User: How can a binder grip a site where a small nonpolar patch lies among lysines and acidic side chains that are already comfortable in water? The target is a Clostridium ATPase, possibly just one domain of it, and the binder is an 89-residue minibinder.

Target: MKVIKRDGEVENFEISKIKVSIMKASDDIDEPLNKGDISSIGDIVEEFIKKNYRDSIKSSEIHDIVVNILEKNAFKNIAKAYDRTYDKAIR

Starting binder: SYLSPEQRARADELLAQAREARARGDDEAEARAVLELLAVYLDSMTGEEPIEDYLTYRSIRQGVKSGRLDGEEALRLVQEQEDRVAAAQ

Predicted structure:
């Protein structure tokens, strides 16, 4: 599985990078995800991506998937914080 | 190990600040410097390293923020984590 970045760079898919990004967002708003919750969210995200994508996924698609899963699992404030980091990178 | 040269320099400065604050008995200044030091370590990690490393530094930071860990104890735990990372190479 490859990740296609906004600038066209290609990287390997690594769920650990997504987990760290989510943890940083939760830490930024002082609502840290415990180990169990980050593991559960990470599994849901990875399973969804592997089920619906074969060879590649855009980083923008990963971002939207993560926001949606966080919202659906009652982590709406963390979803907003995570969403802000993507908006900064667009500039 | 995870730190850029700039981050290493900042971490060394913060460690020196923490030790100086401890030497003069300024517990609040020591805790602030330790929290900034931990922020440098946490910011440096992007997920290429084991997730347990991030969780360990976060746990130390939360201990300092809650008052469960004093600055000396927190720095000892940071050193132990650095030793574990070095030994894993």
């Amino acid at each position: 599985m490859k990740v296609i970045k906004r600038d066209g760079e290609v990287e390997n898919f690594e769920i650990s990078k997504i987990k760290v990004s989510i943890m940083k967002a939760s830490d930024d708003i002082d609502e840290p995800l415990n180990k169990g919750d980050i593991s559960s969210i990470g599994d849901i995200v990875e399973e969804f991506i592997k089920k619906n994508y074969r060879d590649s996924i855009k980083s923008s698609e990963i971002h939207d998937i993560v926001v949606n899963i966080l919202e659906k699992n009652a982590f709406k404030n963390i979803a907003k914080a995570y969403d802000r980091t993507y908006d900064k990178a667009i500039r | 190990s995870y730190l850029s040269p700039e981050q290493r320099a900042r971490a060394d400065e913060l460690l020196a600040q923490a030790r100086e604050a401890r030497a003069r008995g300024d517990d609040e200044a020591e805790a602030r410097a330790v929290l900034e030091l931990l922020a440098v370590y946490l910011d440096s990690m992007t997920g290429e390293e084991p997730i347990e490393d991030y969780l360990t530094y976060r746990s130390i930071r939360q201990g300092v923020k809650s008052g469960r860990l004093d600055g000396e104890e927190a720095l000892r735990l940071v050193q132990e984590q650095e030793d574990r990372v070095a030994a894993a190479q």

Reply: It has to cover the nonpolar surface while offering partners to the charges it displaces water from. All structures and binding effects here are computed predictions, with no laboratory measurement behind them.

On binder helix 3, I51 and Y54 cover target M23, Y54 also meets target V20, K24 and D27, and L55 rests against target K35. Binder R58 and R61 form salt bridges with target D27, as binder K65 does with target D30. In the preceding loop, binder E48 pairs with target K17. This design is our initial reference, the running best on which each variant is built.

User: What happens with Q62->D and K65->E, both on binder helix 3?

Reply: Predicted binding is greatly reduced. Binder Q62 grazes target P32 and K65 pairs with target D30, whereas the variant cannot be placed reliably. New acids near D30 plausibly cause repulsion, though their effects cannot be separated.

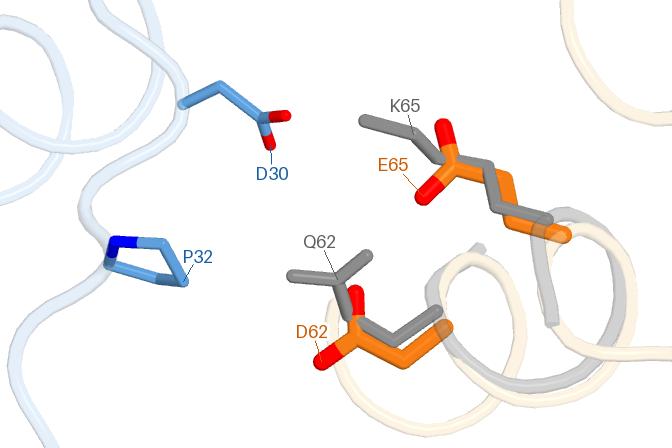
Q62->D and K65->E near target D30 and P32, with old side chains gray, new ones orange and target residues blue. These views use one predicted model apiece and draw its polar contacts as dashes; some don't hold up in repeat predictions, and the text doesn't count them.

User: And T46->S in the loop, with L55->M on helix 3?

Reply: This variant outperforms in silico and becomes the reference. Binder S46 only skims the target, as threonine does. M55 keeps the contact with target K35 and adds target M23, which binder R58 now meets too. Hydrogen bonds from binder D43 to target K24 and binder Y54 to target D27 disappear. Methionine's flexible reach may outweigh those losses, but neither mutation is tested alone.

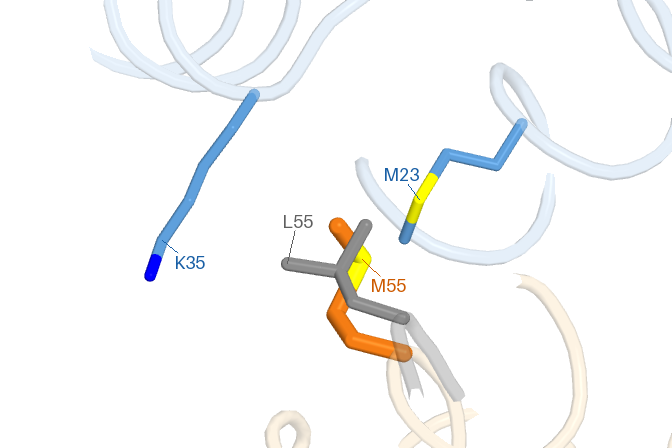
L55->M beside target M23 and K35.

User: What about M45->Q in the loop?

Reply: It is predicted to bind far more weakly. Binder M45 hydrogen-bonds to target K24 through its backbone, which glutamine could also do, yet no dependable complex emerges. The contacts do not explain this loss.

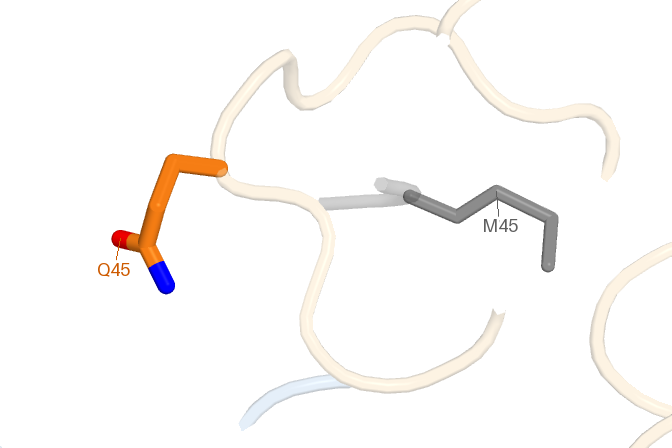
M45->Q overlaid on the reference pose, with no target residue close enough to draw.

User: How does Y41->H on helix 2 fare?

Reply: Predicted binding is essentially unchanged, so the reference keeps tyrosine. Neither ring makes a lasting contact with the target, which may be why the swap matters little.

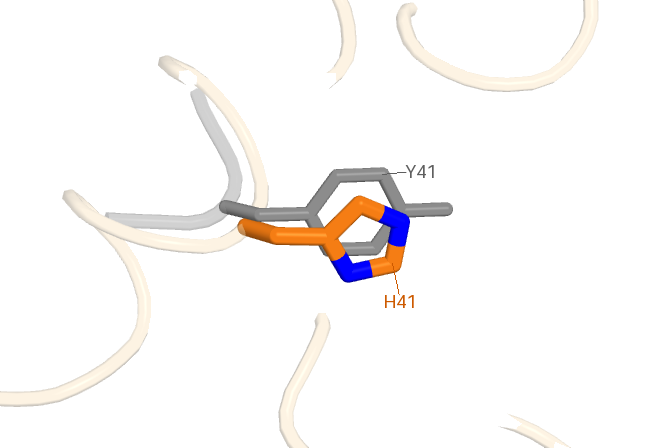
Y41->H, with no target residue within drawing range.

User: What does R58->L do on helix 3?

Reply: Predicted affinity is much lower. Binder R58 lies against target M23 and D27, forms a salt bridge with D27 and donates a hydrogen bond to the backbone of target L33. Leucine can supply neither polar interaction, a likely reason the variant finds no settled position.

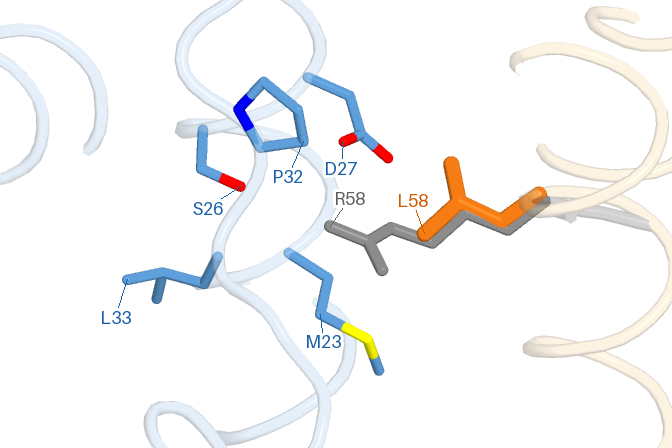
R58->L overlaid on the reference pose, near target M23, D27 and L33.

User: Suppose R58->M comes with S46->A in the loop?

Reply: The variant underperforms badly in silico, and its placement is uncertain. Binder S46 has only faint contacts to give up. Methionine resembles the flexible stem of R58 but lacks its charged tip, so I suspect the missing bonds to target D27 and L33.

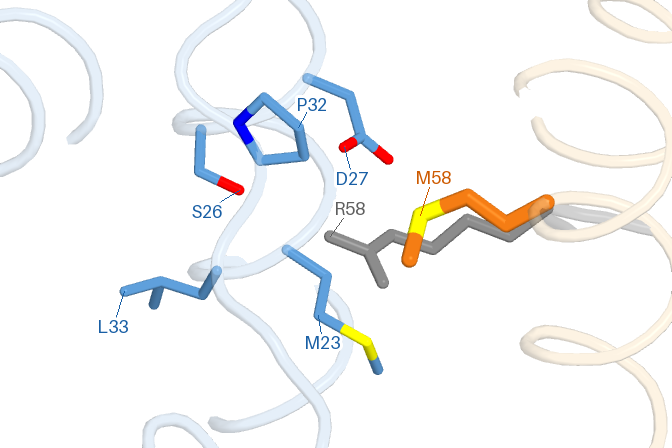
R58->M superimposed on the reference pose, beside target M23, D27 and L33.

User: What about E48->D in the loop and K65->E on helix 3?

Reply: This is expected to be a far weaker binder. The reference pairs binder E48 with target K17 and binder K65 with target D30, while the variant has no trustworthy arrangement. Aspartate shortens the reach toward K17, and glutamate may repel D30. Either could contribute.

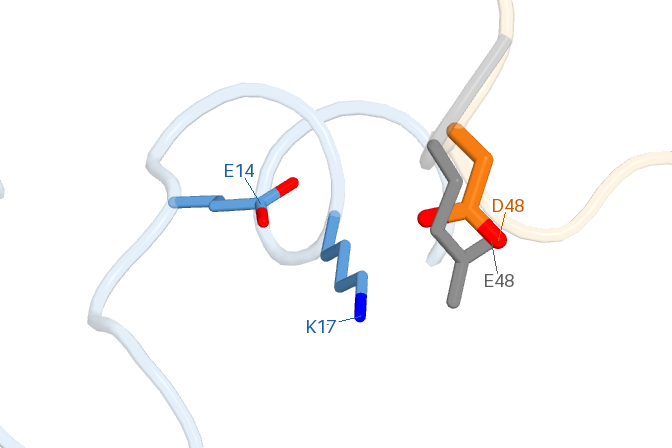
E48->D near target E14 and K17.

User: And R58->H by itself?

Reply: Predicted binding is reduced. Histidine still touches target M23 and hydrogen-bonds to D27, but the salt bridge and the bond to target L33 are gone. Binder I51 also leaves target M23, while binder Q62 settles against target P32. Keeping a polar link to D27 may explain why this shorter, mostly neutral side chain costs less than leucine.

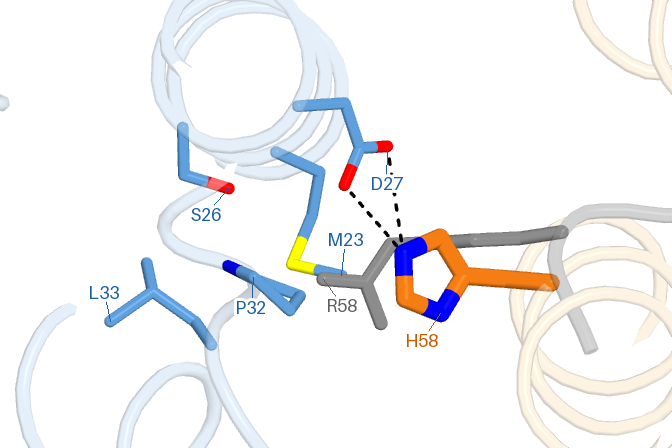
R58->H among target M23, D27, P32 and L33.

User: What follows from G47->I in the loop with M55->H on helix 3?

Reply: Predicted affinity is far lower, with no clear docking geometry. In the reference, the backbone of binder G47 bonds to target S16, and M55 lies against target M23 and K35. Branched isoleucine may restrict a loop shape that glycine allows, and histidine may be too polar beside M23, but the causes remain entangled.

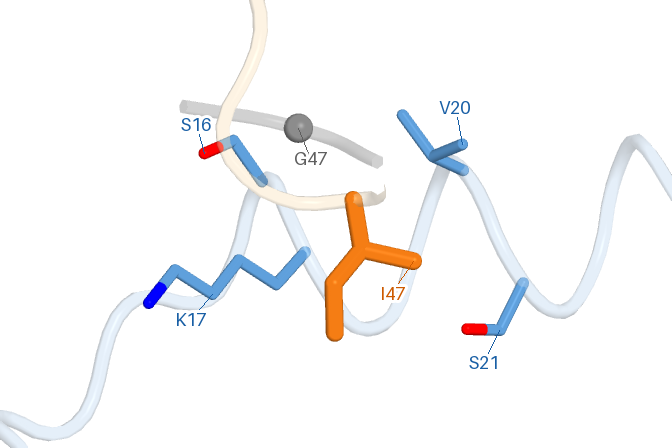
G47->I near target S16, K17 and V20.

User: How about the loop neighbors, M45->S and S46->Y?

Reply: Together they underperform by a wide margin in silico. Binder M45's backbone bond to target K24 and S46's glancing contacts give way to an ill-defined complex. Removing a nonpolar side chain and adding bulk next door could each disturb the loop's fit.

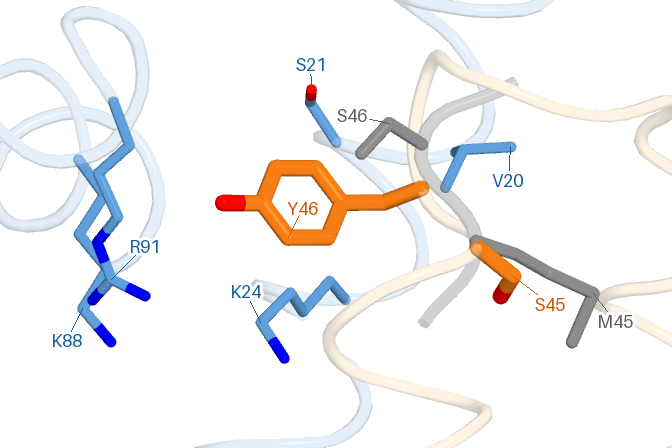
M45->S and S46->Y with target V20, S21, K24, K88 and R91.

User: What about Y2->F near the binder's N terminus and Q62->I on helix 3?

Reply: Predicted binding is improved, and both mutations enter the reference. Where glutamine only brushes target D27 and P32, I62 sits against the nonpolar ring of P32. Binder I51 also gains contact with target S16. Position 2 has no persistent target contact either way, making isoleucine the likelier contributor, although no variant isolates it.

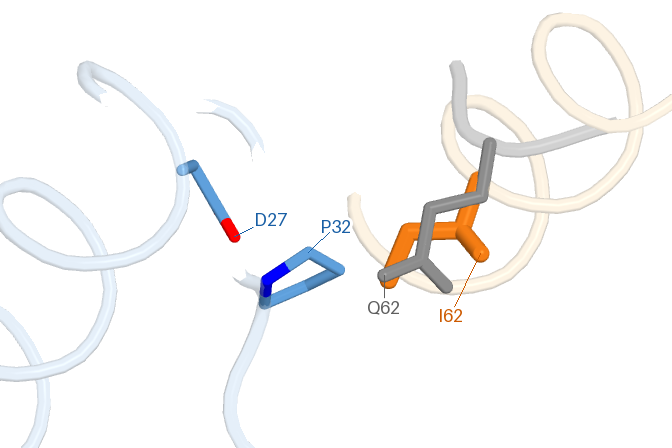
Q62->I beside target D27 and P32.

User: And Y54->P with R58->M, both on helix 3?

Reply: The pair is predicted to bind much more weakly and yields no reliable complex. Binder Y54 covers target V20, M23 and K24. Proline removes that broad surface and may kink the helix, while methionine gives up arginine's bonds to target D27 and L33.

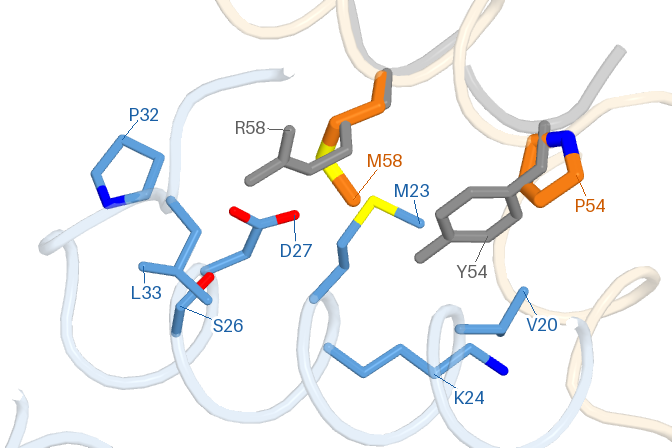
Y54->P and R58->M overlaid on the reference pose, near target V20, M23, K24, D27 and L33.

User: What if that helix carries Y54->F and K65->Q?

Reply: Predicted affinity is about the same, and the reference stays. Phenylalanine covers the same target V20, M23 and K24, suggesting the hydroxyl is dispensable. Q65 loses the salt bridge to target D30, while binder D43 regains its backbone bond to target K24. That bridge appears optional here, though gains and losses could be cancelling.

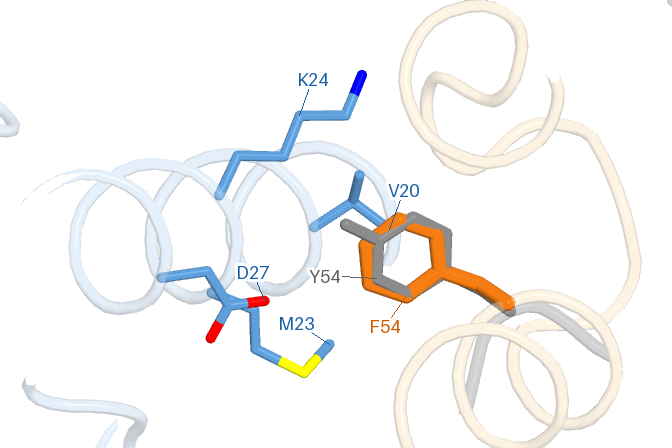
Y54->F with target V20, M23, K24 and D27.

User: How do L42->A on helix 2 and K65->N on helix 3 fare?

Reply: Predicted binding is sharply reduced, leaving the binder's position unresolved. Binder L42 only grazes target K24, and the previous variant tolerates losing the bridge to target D30, so contacts alone do not account for this. Leucine may support the binder's own fold, or asparagine may destabilize helix 3.

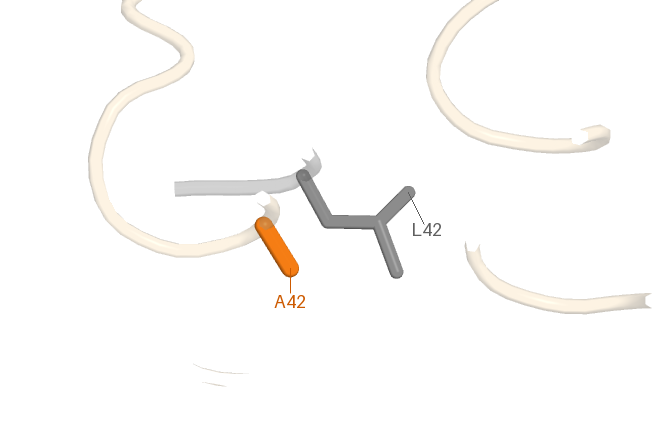
L42->A, with no target residue near enough to show.

User: What does S46->E do in the loop?

Reply: It is expected to be a weaker binder. Serine lightly touches target K17 and V20. Glutamate skims these and target K24 without forming a salt bridge. The cause is unclear from the contacts, but nearby lysines evidently do not guarantee an acid a partner.

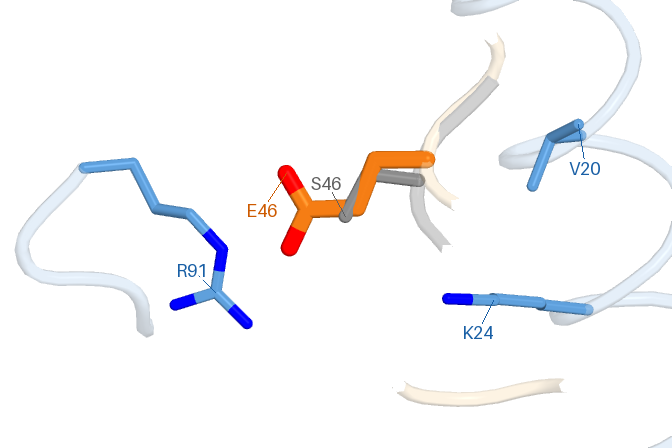
S46->E near target V20, K24 and R91.

User: And D43->N on helix 2 with R58->Y on helix 3?

Reply: This variant strongly underperforms in silico and cannot be positioned with confidence. Binder D43 has only a marginal contact with target K24 in the reference. The likelier problem is tyrosine, whose rigid, neutral ring cannot reproduce arginine's salt bridge to target D27.

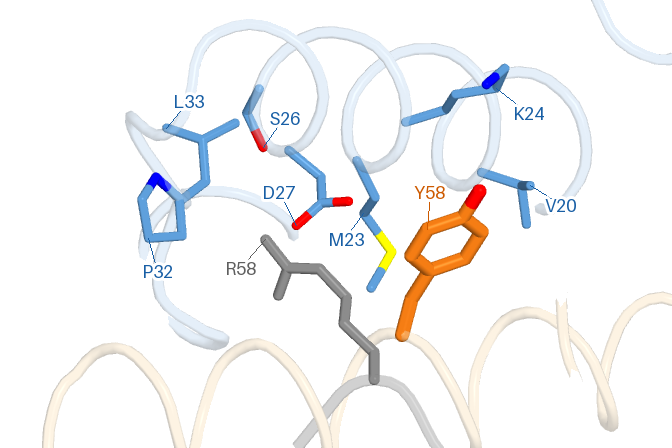
R58->Y among target M23, K24, D27 and L33.

User: What if R58->Y is paired with L42->D on helix 2?

Reply: Predicted affinity is again much lower, with no convincing bound arrangement. Besides losing arginine's charge opposite target D27, the binder trades a leucine at the fringe of target K24 for an acid that may unsettle helix 2. The shared mutation casts suspicion on tyrosine without isolating it.

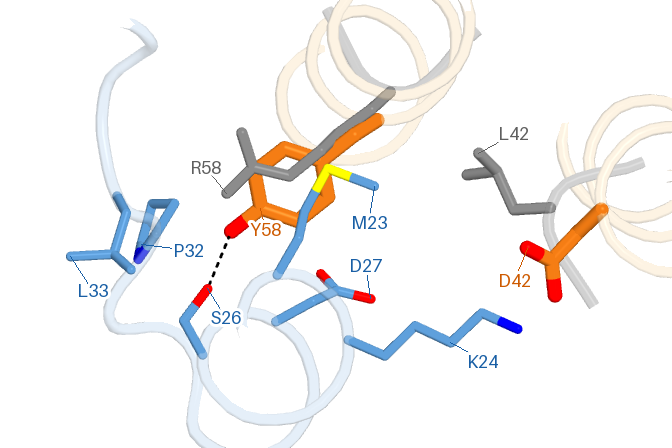
L42->D and R58->Y with target M23, K24, D27 and L33.

User: What about M45->W in the loop?

Reply: It is predicted to bind more tightly and becomes the reference. In place of methionine's backbone bond to target K24, tryptophan spreads over target S16, K17 and V20, and binder I51 now reaches V20 too. Binder G47 loses its bond to target S16, and binder E48 loses its packing and salt bridge with target K17. Covering this surface with a broad ring seems worth more than those polar links.

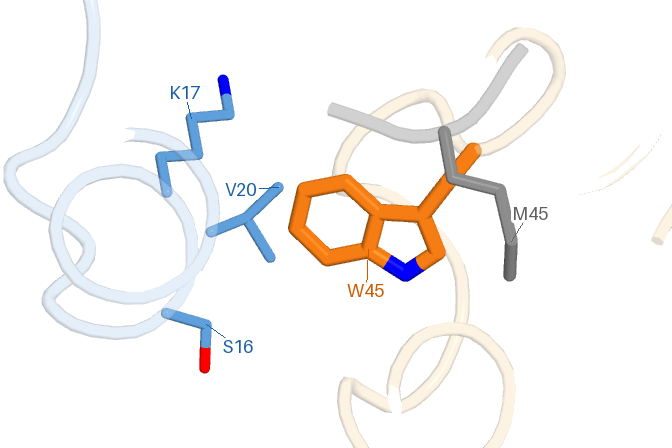
M45->W beside target S16, K17 and V20.

User: And F2->R near the N terminus, with W45->Q in the loop?

Reply: Predicted binding is greatly reduced. Binder position 2 still has no steady partner on the target, while Q45 gives up the contacts with target S16, K17 and V20 and merely brushes K24. Losing the ring is the likely cause, consistent with glutamine's earlier showing here, though arginine could contribute indirectly.

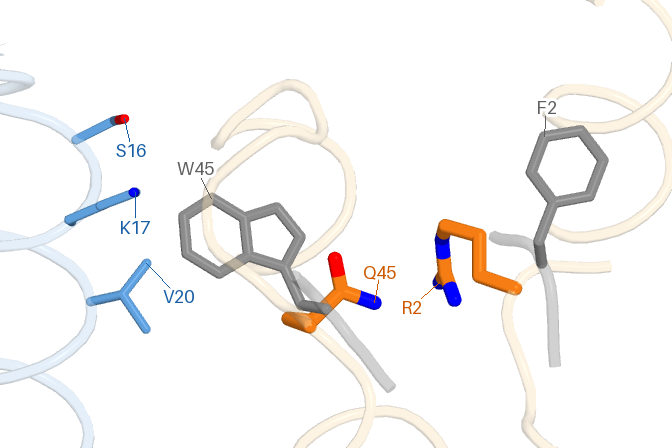
W45->Q and F2->R, with target S16, K17 and V20.

User: Which design is best overall?

Reply: The one carrying Y2->F, M45->W, T46->S, L55->M and Q62->I. It is expected to be a far stronger binder than the starting design, and its interface is modelled with confidence.

Final binder: SFLSPEQRARADELLAQAREARARGDDEAEARAVLELLAVYLDSWSGEEPIEDYMTYRSIRIGVKSGRLDGEEALRLVQEQEDRVAAAQ

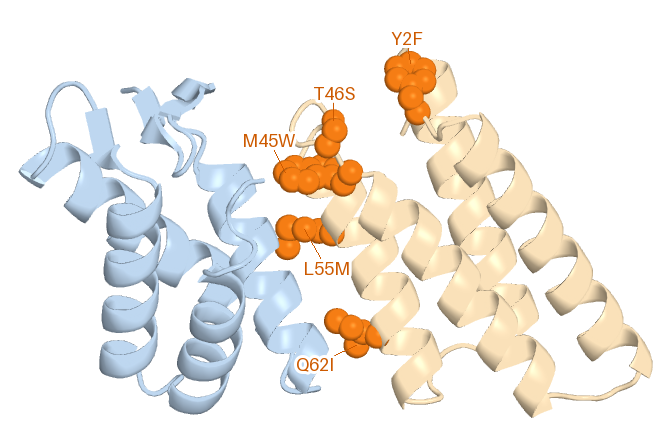
The final complex, with the target pale blue, the binder pale orange and side chains that differ from the start as orange spheres.

User: So what does this target want from a binder?

Reply: The predictions favor nonpolar cover along the target helix from S16 to K24, next to a precisely placed positive charge. The cover comes from binder W45 over target S16, K17 and V20, binder I51 against target S16, K19, V20 and M23, and an aromatic ring at binder position 54 over target V20, M23 and K24. The charge is binder R58, which engages both target D27 and the L33 backbone, and which no tested replacement matches.

They also favor a flexible methionine at binder position 55, spanning target M23 and K35, and a nonpolar isoleucine at 62 against target P32, though each arrives with another mutation. Binder K65 complements target D30, but glutamine appears tolerable there.

The predictions argue against replacing binder R58, putting glutamine at 45 or placing glutamate at 46. Less directly, the paired mutations warn against acids facing target D30, proline within helix 3, bulk at binder G47, and small or charged replacements for binder L42.